Swapping side chains on a nanobody against a TRASH domain protein

Our target is a TRASH domain-containing protein from Lachnospiraceae: MKEAHCKHCGKRIYNDEIALNIKIFGKQVGYIRCYDCLSEFLGCKSDKLRKTSLFYKNTGCSIFQVKYTYEGEPNE

Our starting binder is a nanobody, numbered sequentially along its chain: EVQLVESGGGVVQPGGSLRLSCVASRITYKLNAMAWYRQTPGNQRDWLATIGKRGRTRYADSVKGRFTVSRDNAKNTVYLQMNSLRPEDTALYYCRDILDDYWGQGTLVTVSS

Computed backbone of the complex, before any changes:
């Protein structure tokens, strides 16, 4: 099983973090940060990013409906 | 209700420069982390640049070195300085409040001789 990791701090990241990076920076993001590192970059609290991801999921954003298996690659 | 308003678009010759501005419609709304995108007809919006609330920036490779995003928090305004413009930069340019997902209506930039 392949695992995605934050390019800044190395911690394991999961589907919603991957989706949020793609939503912000586009499909060819190439450099995915976890909620903690992304929130530091953006100047917000990491909890705000978790709520933002939940908002997109609940409103049907297709990026958040995809299951990613490795660093932004959609599951076959 | 918050709306973002882009301005500064226009017609410019190749090699020219333009500075776009982005403000919120409500004076009490403080802009968060902001991003610029552009769109040509029939295509998806392309991410160009992001600026965090504290001024950290990130750029798409296609505009790095030519475009600079900046902010003036006292004026609650975010800017996109576009230099060395090319005909392929012709597009509708949007600002976005990333955290609350507000968008503007766009400002048109046309680069042609």
């Amino acid at each position: 099983m392949k695992e995605a990791h934050c390019k800044h701090c190395g911690k394991r990241i999961y589907n919603d973090e991957i989706a949020l990076n793609i939503k912000i920076f586009g499909k060819q993001v190439g450099y995915i940060r976890c909620y903690d590192c992304l929130s530091e970059f953006l100047g917000c609290k990491s909890d705000k990013l978790r709520k933002t991801s939940l908002f997109y999921k609940n409103t049907g954003c297709s990026i958040f409906q995809v299951k990613y298996t490795y660093e932004g690659e959609p599951n076959e | 209700e918050v709306q973002l308003v882009e301005s500064g678009g226009g017609v410019v010759q190749p090699g020219g420069s333009l500075r776009l501005s982005c403000v919120a419609s409500r004076i009490t709304y403080k802009l968060n982390a902001m991003a610029w995108y552009r769109q040509t007809p029939g295509n998806q919006r392309d991410w160009l640049a992001t600026i965090g609330k504290r001024g950290r920036t990130r750029y798409a490779d296609s505009v790095k070195g030519r475009f600079t995003v900046s902010r003036d928090n006292a004026k609650n305004t975010v800017y996109l300085q576009m230099n060395s413009l090319r005909p392929e930069d012709t597009a509708l340019y949007y600002c976005r409040d990333i955290l609350d997902d507000y968008w503007g209506q766009g400002t048109l930039v046309t680069v042609s001789s």

Every structure and outcome here is a computational prediction, and none comes from an assay.

We begin in the binder's CDR2, with R54T and R56K. R54 only grazes the target's E40 and G43, while R56 forms a salt bridge with E40 and rests against F41. As a variant of the parent sequence, this design is a weaker predicted binder. K56 keeps both interactions, but T54 makes no lasting contact. Perhaps the lost positive charge near E40 matters, though the contacts explain little. We keep the starting sequence.

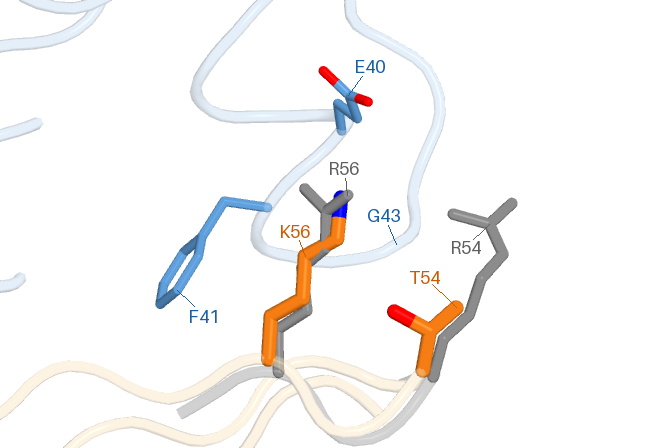
R56K and R54T beside target E40, F41 and G43, with old side chains in gray, new ones in orange and target residues in blue. Each close-up shows one of several predicted models, with close polar atoms joined by dashes; a bond that most other predictions lack is treated as absent in the text.

Next we pair A33T in CDR1 with L99S in CDR3. A33 sits against the target's L42, and L99 against its C44 and K48. This variant is predicted to engage the target far less strongly than the parent sequence does. It has no reliable placement, so there are no new contacts to inspect. Both swaps put a hydroxyl where a purely nonpolar side chain meets the target, and either could be costly.

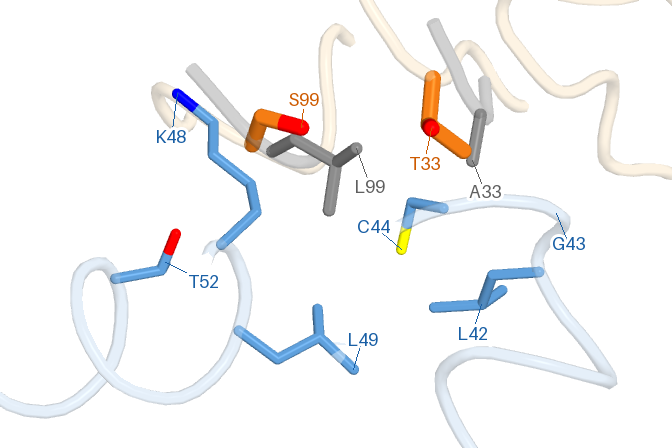
L99S and A33T with target L42, C44, K48 and L49.

Now take G52N in CDR2 and R96S in CDR3. G52 lies lightly against the target's F41 and L42. R96 hydrogen-bonds to the target's Y56 and K23 backbone, although it brings its positive charge close to that lysine's. The predicted verdict is a setback. N52 bonds to the backbone of F41 and touches L42, while S96 falls out of contact. Next door, the binder's K53 loses its backbone hydrogen bond with L42, suggesting that a side chain at 52 may disturb the loop.

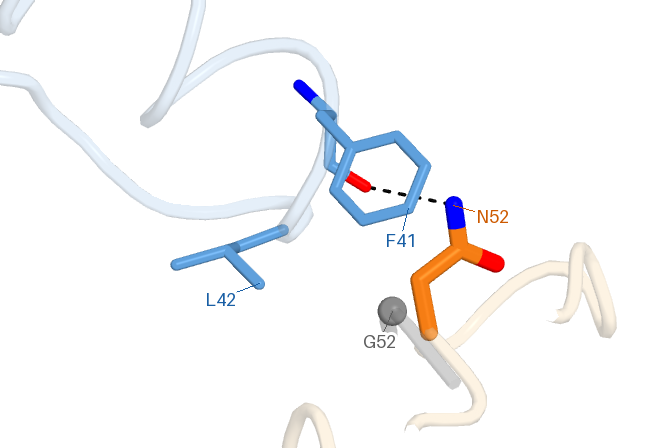
G52N beside target F41 and L42.

Staying in CDR2, we try R56Y and T57S. R56 has its salt bridge to the target's E40 and its contact with F41, which T57 just brushes. The design is expected to be a much weaker binder than the parent sequence. No dependable pose emerges. A rigid ring may fit poorly where flexible arginine lies, but we cannot separate that from the change at 57.

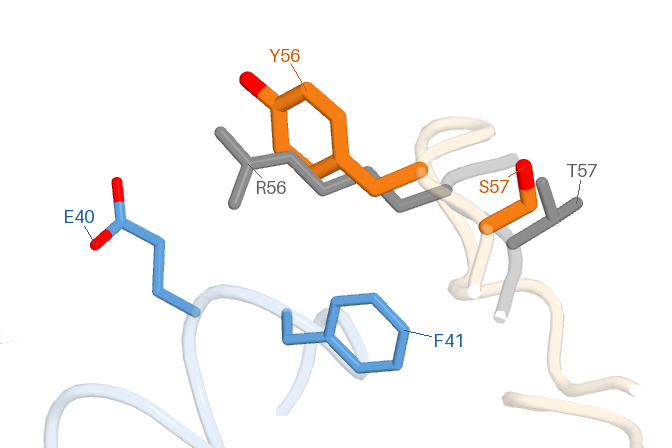
R56Y and T57S near target E40 and F41.

Consider Y29S in CDR1 with I98V in CDR3. Y29 has no persistent contact with the target, and I98 leans on the target's I24. This variant is predicted to engage the target more strongly than the parent sequence does. S29 also stays clear of the interface, while V98 touches both I24 and L42, and the binder's T50 gives up its contact with F25. The smaller valine may settle more neatly into this hydrophobic patch, though S29 could contribute indirectly. Both swaps enter the parent sequence.

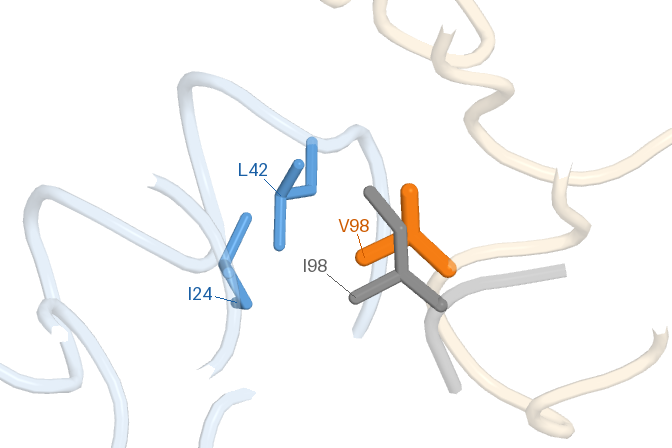
I98V with target I24 and L42.

From there we make A33L and, in CDR3, D101F. A33 touches the target's L42, and D101 hydrogen-bonds to its Y56. In sum, we have a large predicted setback. L33 still meets L42 and F101 lies against F55 and Y56, but the pose shifts, and the binder's K53 loses its hold on L42 and G43. The added bulk may push the nanobody out of register, and phenylalanine cannot replace aspartate's hydrogen bond.

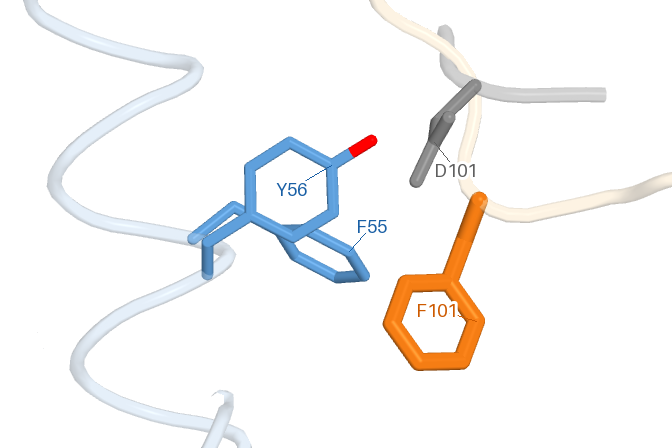
D101F with target F55 and Y56, the earlier binder laid onto the new pose.

The next design combines G52S and L99H. G52 skims the target's F41 and L42, and L99 rests on C44. Relative to the parent sequence, this is a far weaker predicted binder. It cannot be placed with confidence. Serine may crowd a spot suited to glycine, or histidine's polar ring may be a poor substitute for leucine.

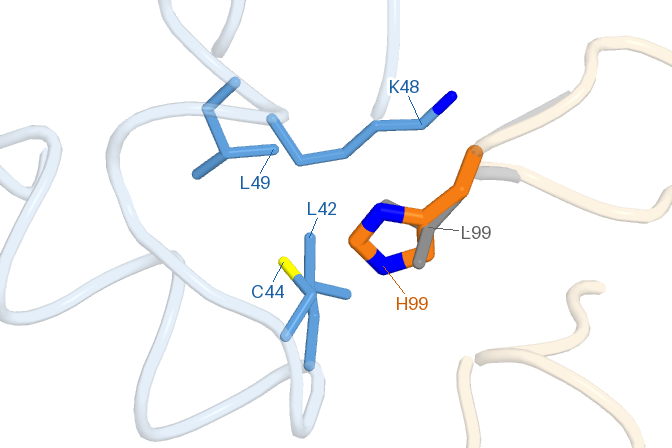
L99H near target L42, C44, K48 and L49, the variant laid onto the earlier pose.

Now we take G52W with R58M, both in CDR2. G52 makes only that glancing contact, whereas R58 lies across the target's F25, Y31 and F41 and bonds to the Y31 backbone, near the like charge of R33. The variant is modelled as engaging the target much less strongly than the parent sequence does. It adopts a different pose, with W52 against H8 and C9, and M58 against C9. Plausibly tryptophan has no room at the original site, so we learn little about methionine there.

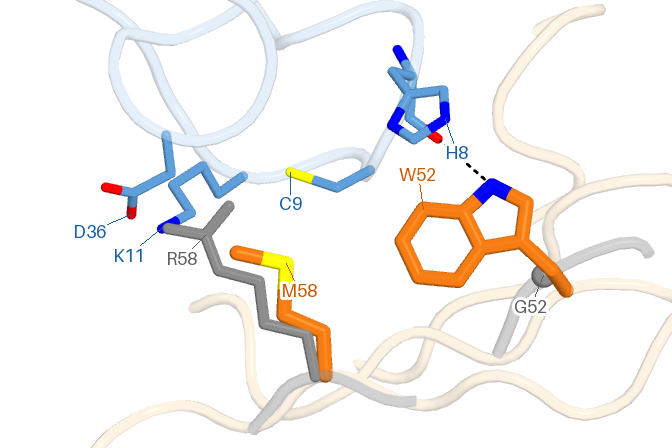
R58M and G52W with target H8 and C9, the earlier binder laid onto the new pose.

We turn to K53T and R58Y. K53 bonds backbone to backbone with the target's L42 and touches G43, while R58 covers F25, Y31 and F41. The prediction here is a major setback. T53 keeps lysine's contacts and adds hydrogen bonds to the backbone of L42 and G43. Y58 retains F25 and F41 but loses Y31. Since position 53 gains contacts, the stiff tyrosine ring is the likelier problem, though that is an inference.

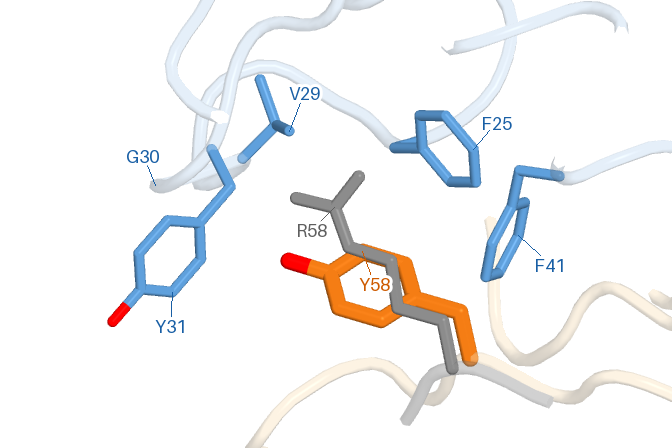
R58Y among target F25, Y31 and F41.

Then come R54N and R56L. In the current parent sequence, R54 bonds to the backbone of the target's E40, and R56 lies on F41, near the positive R33. This design is predicted to be about as effective a binder as its parent. N54 merely grazes G43, and L56 keeps the F41 contact without a charge. A lost hydrogen bond and relieved repulsion may roughly cancel. The parent sequence stays as it is.

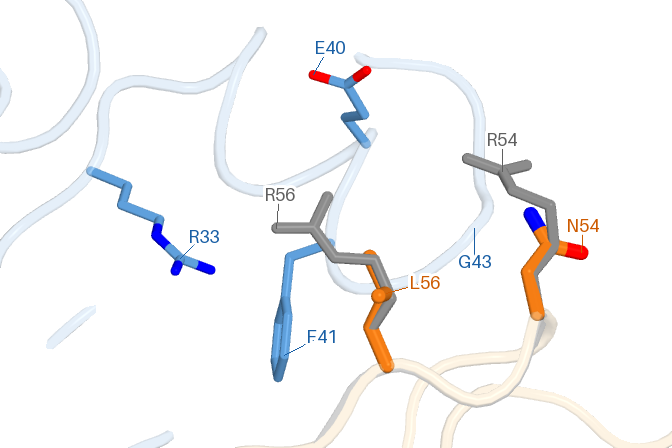
R56L and R54N with target R33, E40, F41 and G43.

Next, R56K is paired with L99W. R56 lies against the target's F41, and L99 against C44. We expect this variant to engage the target far less strongly than the parent sequence does. It finds no convincing pose. An earlier design with K56 remained in place, so suspicion falls mainly on tryptophan, which may be too large for leucine's niche.

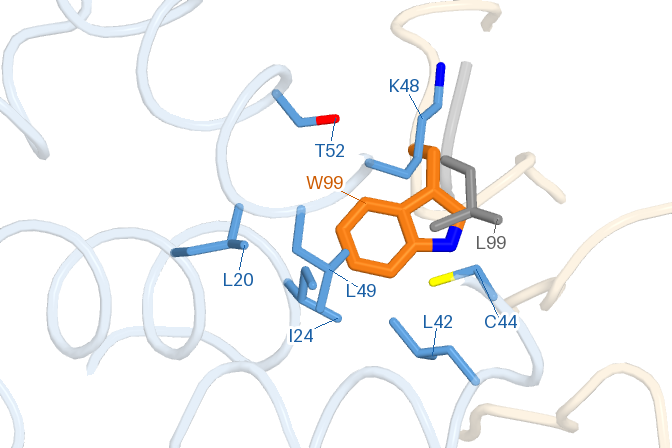
L99W near target L42, C44, K48 and L49, the variant laid onto the earlier pose.

Let us look at K53H with R96W. K53 holds the target's L42 and G43, and R96 bonds to Y56 and the backbone of K23. The computed result is a large setback. H53 preserves the old contacts, while W96 presses against K23 and I24 and forfeits arginine's hydrogen bonds. A bulky ring may sit badly here, although histidine could share the blame.

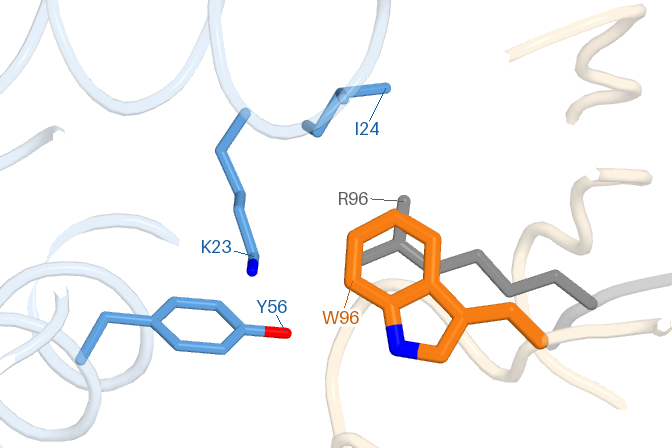
R96W beside target K23, I24 and Y56.

Another design joins T50F in CDR2 to R96E. T50 touches the target's F41, and R96 makes its hydrogen bonds beside the like charge of K23. As a variant of the parent sequence, it is a much weaker predicted binder. Yet E96 forms a salt bridge with K23 and still bonds to Y56, and F50 reaches I24, F25 and L42. Elsewhere, the binder's Y37 loses its bond to the I24 backbone, and R58 lets go of Y31. Phenylalanine may act as a wedge, with attractive local contacts coming at their neighbors' expense.

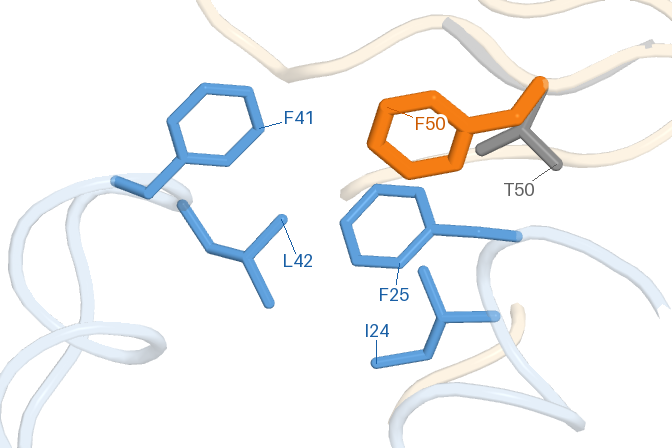
T50F with target I24, F25, F41 and L42, the earlier binder laid onto the new pose.

Now consider K53M and R96A. K53 has its backbone bond to the target's L42 and its contact with G43, and R96 bonds to Y56 and the K23 backbone. This variant is predicted to engage the target more strongly than the parent sequence does. M53 keeps the same contacts, and A96 makes no stable ones. The binder's V98 now touches K23 and Y56, and bonds to Y56 through its backbone. Removing arginine may ease repulsion and let CDR3 settle. Still, the design with S96 fared worse alongside N52, so we cannot credit a small residue alone. Both swaps are carried forward.

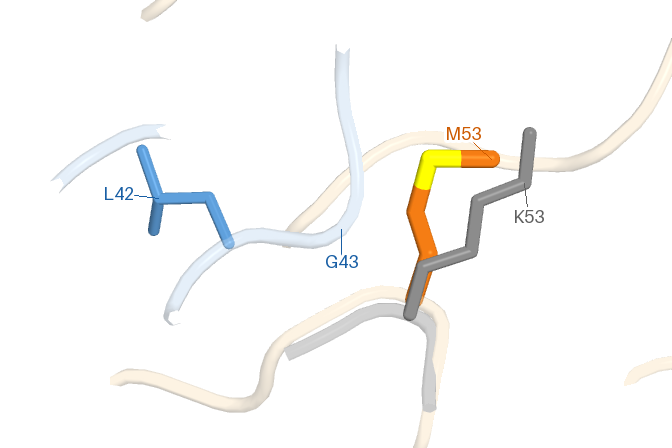
K53M next to target L42 and G43.

On this background we try A33I and M53V. A33 meets the target's L42, and M53 bonds to the L42 backbone and touches G43. The predicted outcome is a substantial setback. I33 still contacts L42, but V53 loses the backbone bond and scarcely reaches the target. The binder's R54 also loses its bond to E40. As with L33, extra bulk at 33 may lever CDR2 away, though valine could contribute too.

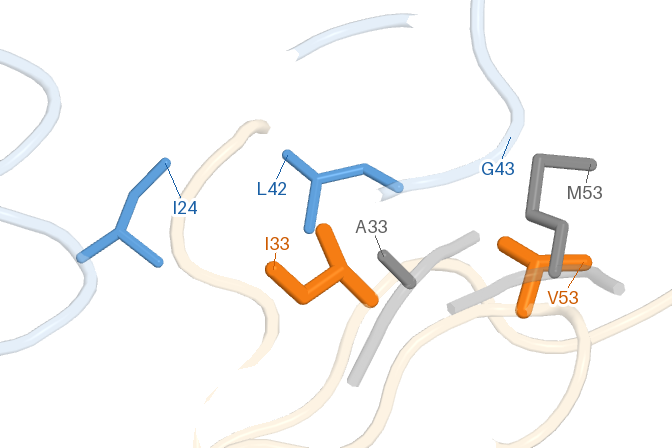
A33I and M53V with target I24, L42 and G43.

We move on to R56E and L99F. R56 lies on the target's F41 near R33. L99 now nestles against L42 and L49, with a backbone hydrogen bond to T52. This design is expected to be a far weaker binder than the parent sequence. No trustworthy pose results. Glutamate might complement R33, but it could equally be repelled by E40, and phenylalanine may overfill the space at 99.

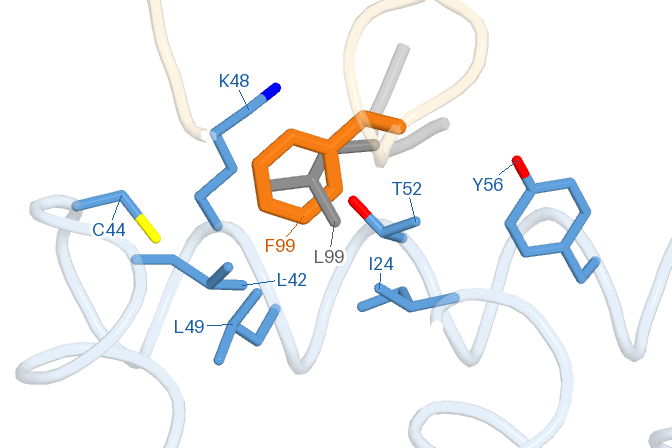
L99F with target L42, K48, L49 and T52.

Here we pair T57I with D100I in CDR3. T57 brushes the target's F41, and D100 forms a salt bridge with K48. The variant is predicted to engage the target less strongly than the parent sequence does. I57 still only brushes F41, I100 makes faint contact with Y56, and the binder's V98 loses K23 and Y56. The missing salt bridge is the likeliest cause, as it may help position CDR3.

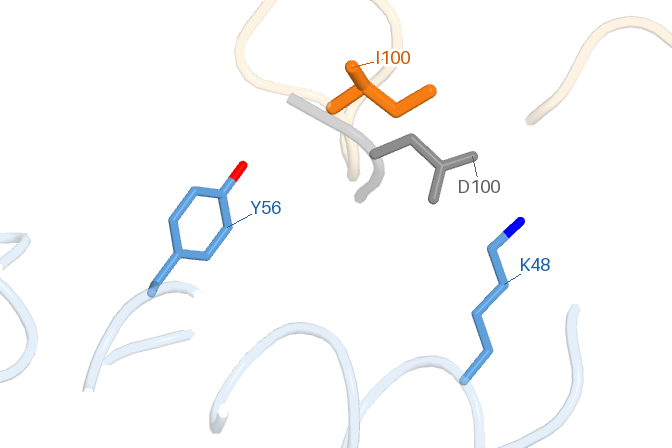
D100I near target K48 and Y56.

Take R54V with L99V. R54 bonds to the backbone of the target's E40 and touches G43, while L99 contacts L42, L49 and T52. The computed verdict is a large setback. V54 has no sustained contact. V99 keeps the backbone bond to T52 but lies against C44 and K48, and V98 loses its bond to Y56. An earlier design gave up R54 at no net cost, so valine's shorter reach at 99 may be the larger problem.

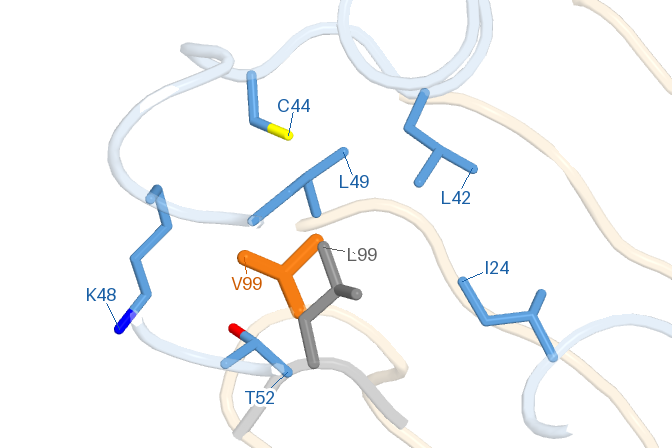
L99V with target L42, C44, K48, L49 and T52.

Now we combine M53T and R58M. M53 holds the target's L42 backbone and G43, and R58 lies across F25, Y31 and F41. As a variant of the parent sequence, this is a stronger predicted binder. T53 keeps the existing contacts and adds a hydrogen bond to the G43 backbone. M58 gives up Y31 but stays on F25 and F41, where a flexible, uncharged chain may fit well. Each residue appeared earlier in a design that fared poorly, so partners and background evidently matter. We keep both swaps.

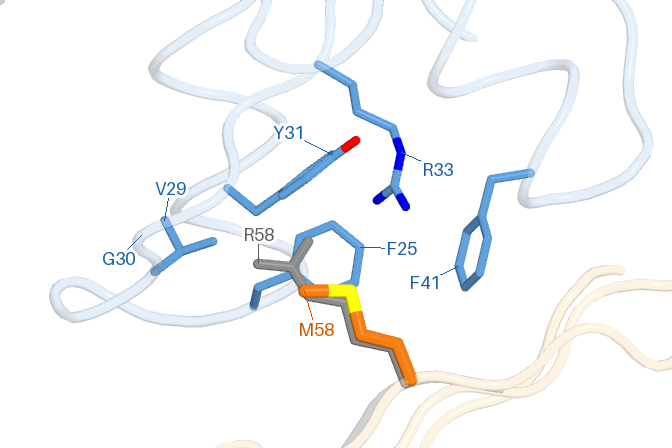
R58M among target F25, Y31, R33 and F41.

That makes it our best design overall, predicted to bind far better than the start, with a confidently modelled interface. It carries Y29S, K53T, R58M, R96A and I98V.

Its sequence is: EVQLVESGGGVVQPGGSLRLSCVASRITSKLNAMAWYRQTPGNQRDWLATIGTRGRTMYADSVKGRFTVSRDNAKNTVYLQMNSLRPEDTALYYCADVLDDYWGQGTLVTVSS

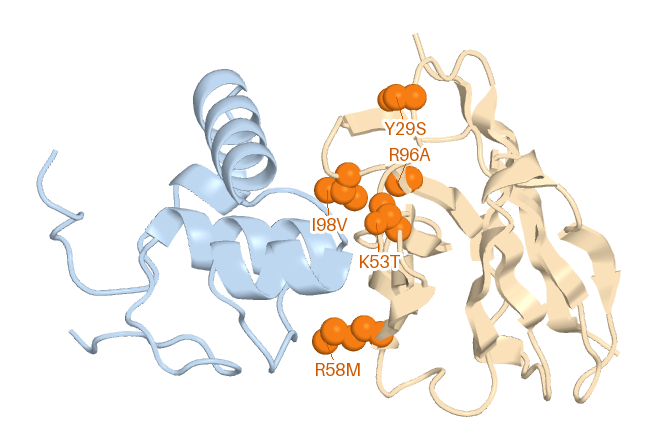
The whole final complex, with the target in pale blue, the binder in pale orange and side chains that differ from the start as orange spheres.

So what does this target want? The predictions favor closely fitted nonpolar side chains over its hydrophobic surface: the binder's A33 against L42, W47 against F25, M58 against F25 and F41, V98 against I24 and Y56, and L99 against L42 and L49. Around these they favor hydrogen bonds to the target's backbone, from Y37 to I24 and from T53 to L42 and G43, along with backbone bonds from V98 to Y56 and L99 to T52. The binder's acidic D100 and D101 suit the target's K48 and Y56, and R54 pairs with E40, although it seems more replaceable.

The predictions also favor staying small at binder positions 33, 52 and 96, and keeping leucine at 99. They argue against aromatic rings at 50, 56, 58, 96 and 99, and against adding contacts that displace existing hydrogen bonds. Because every design changed a pair of residues, these preferences remain inferences about the individual positions.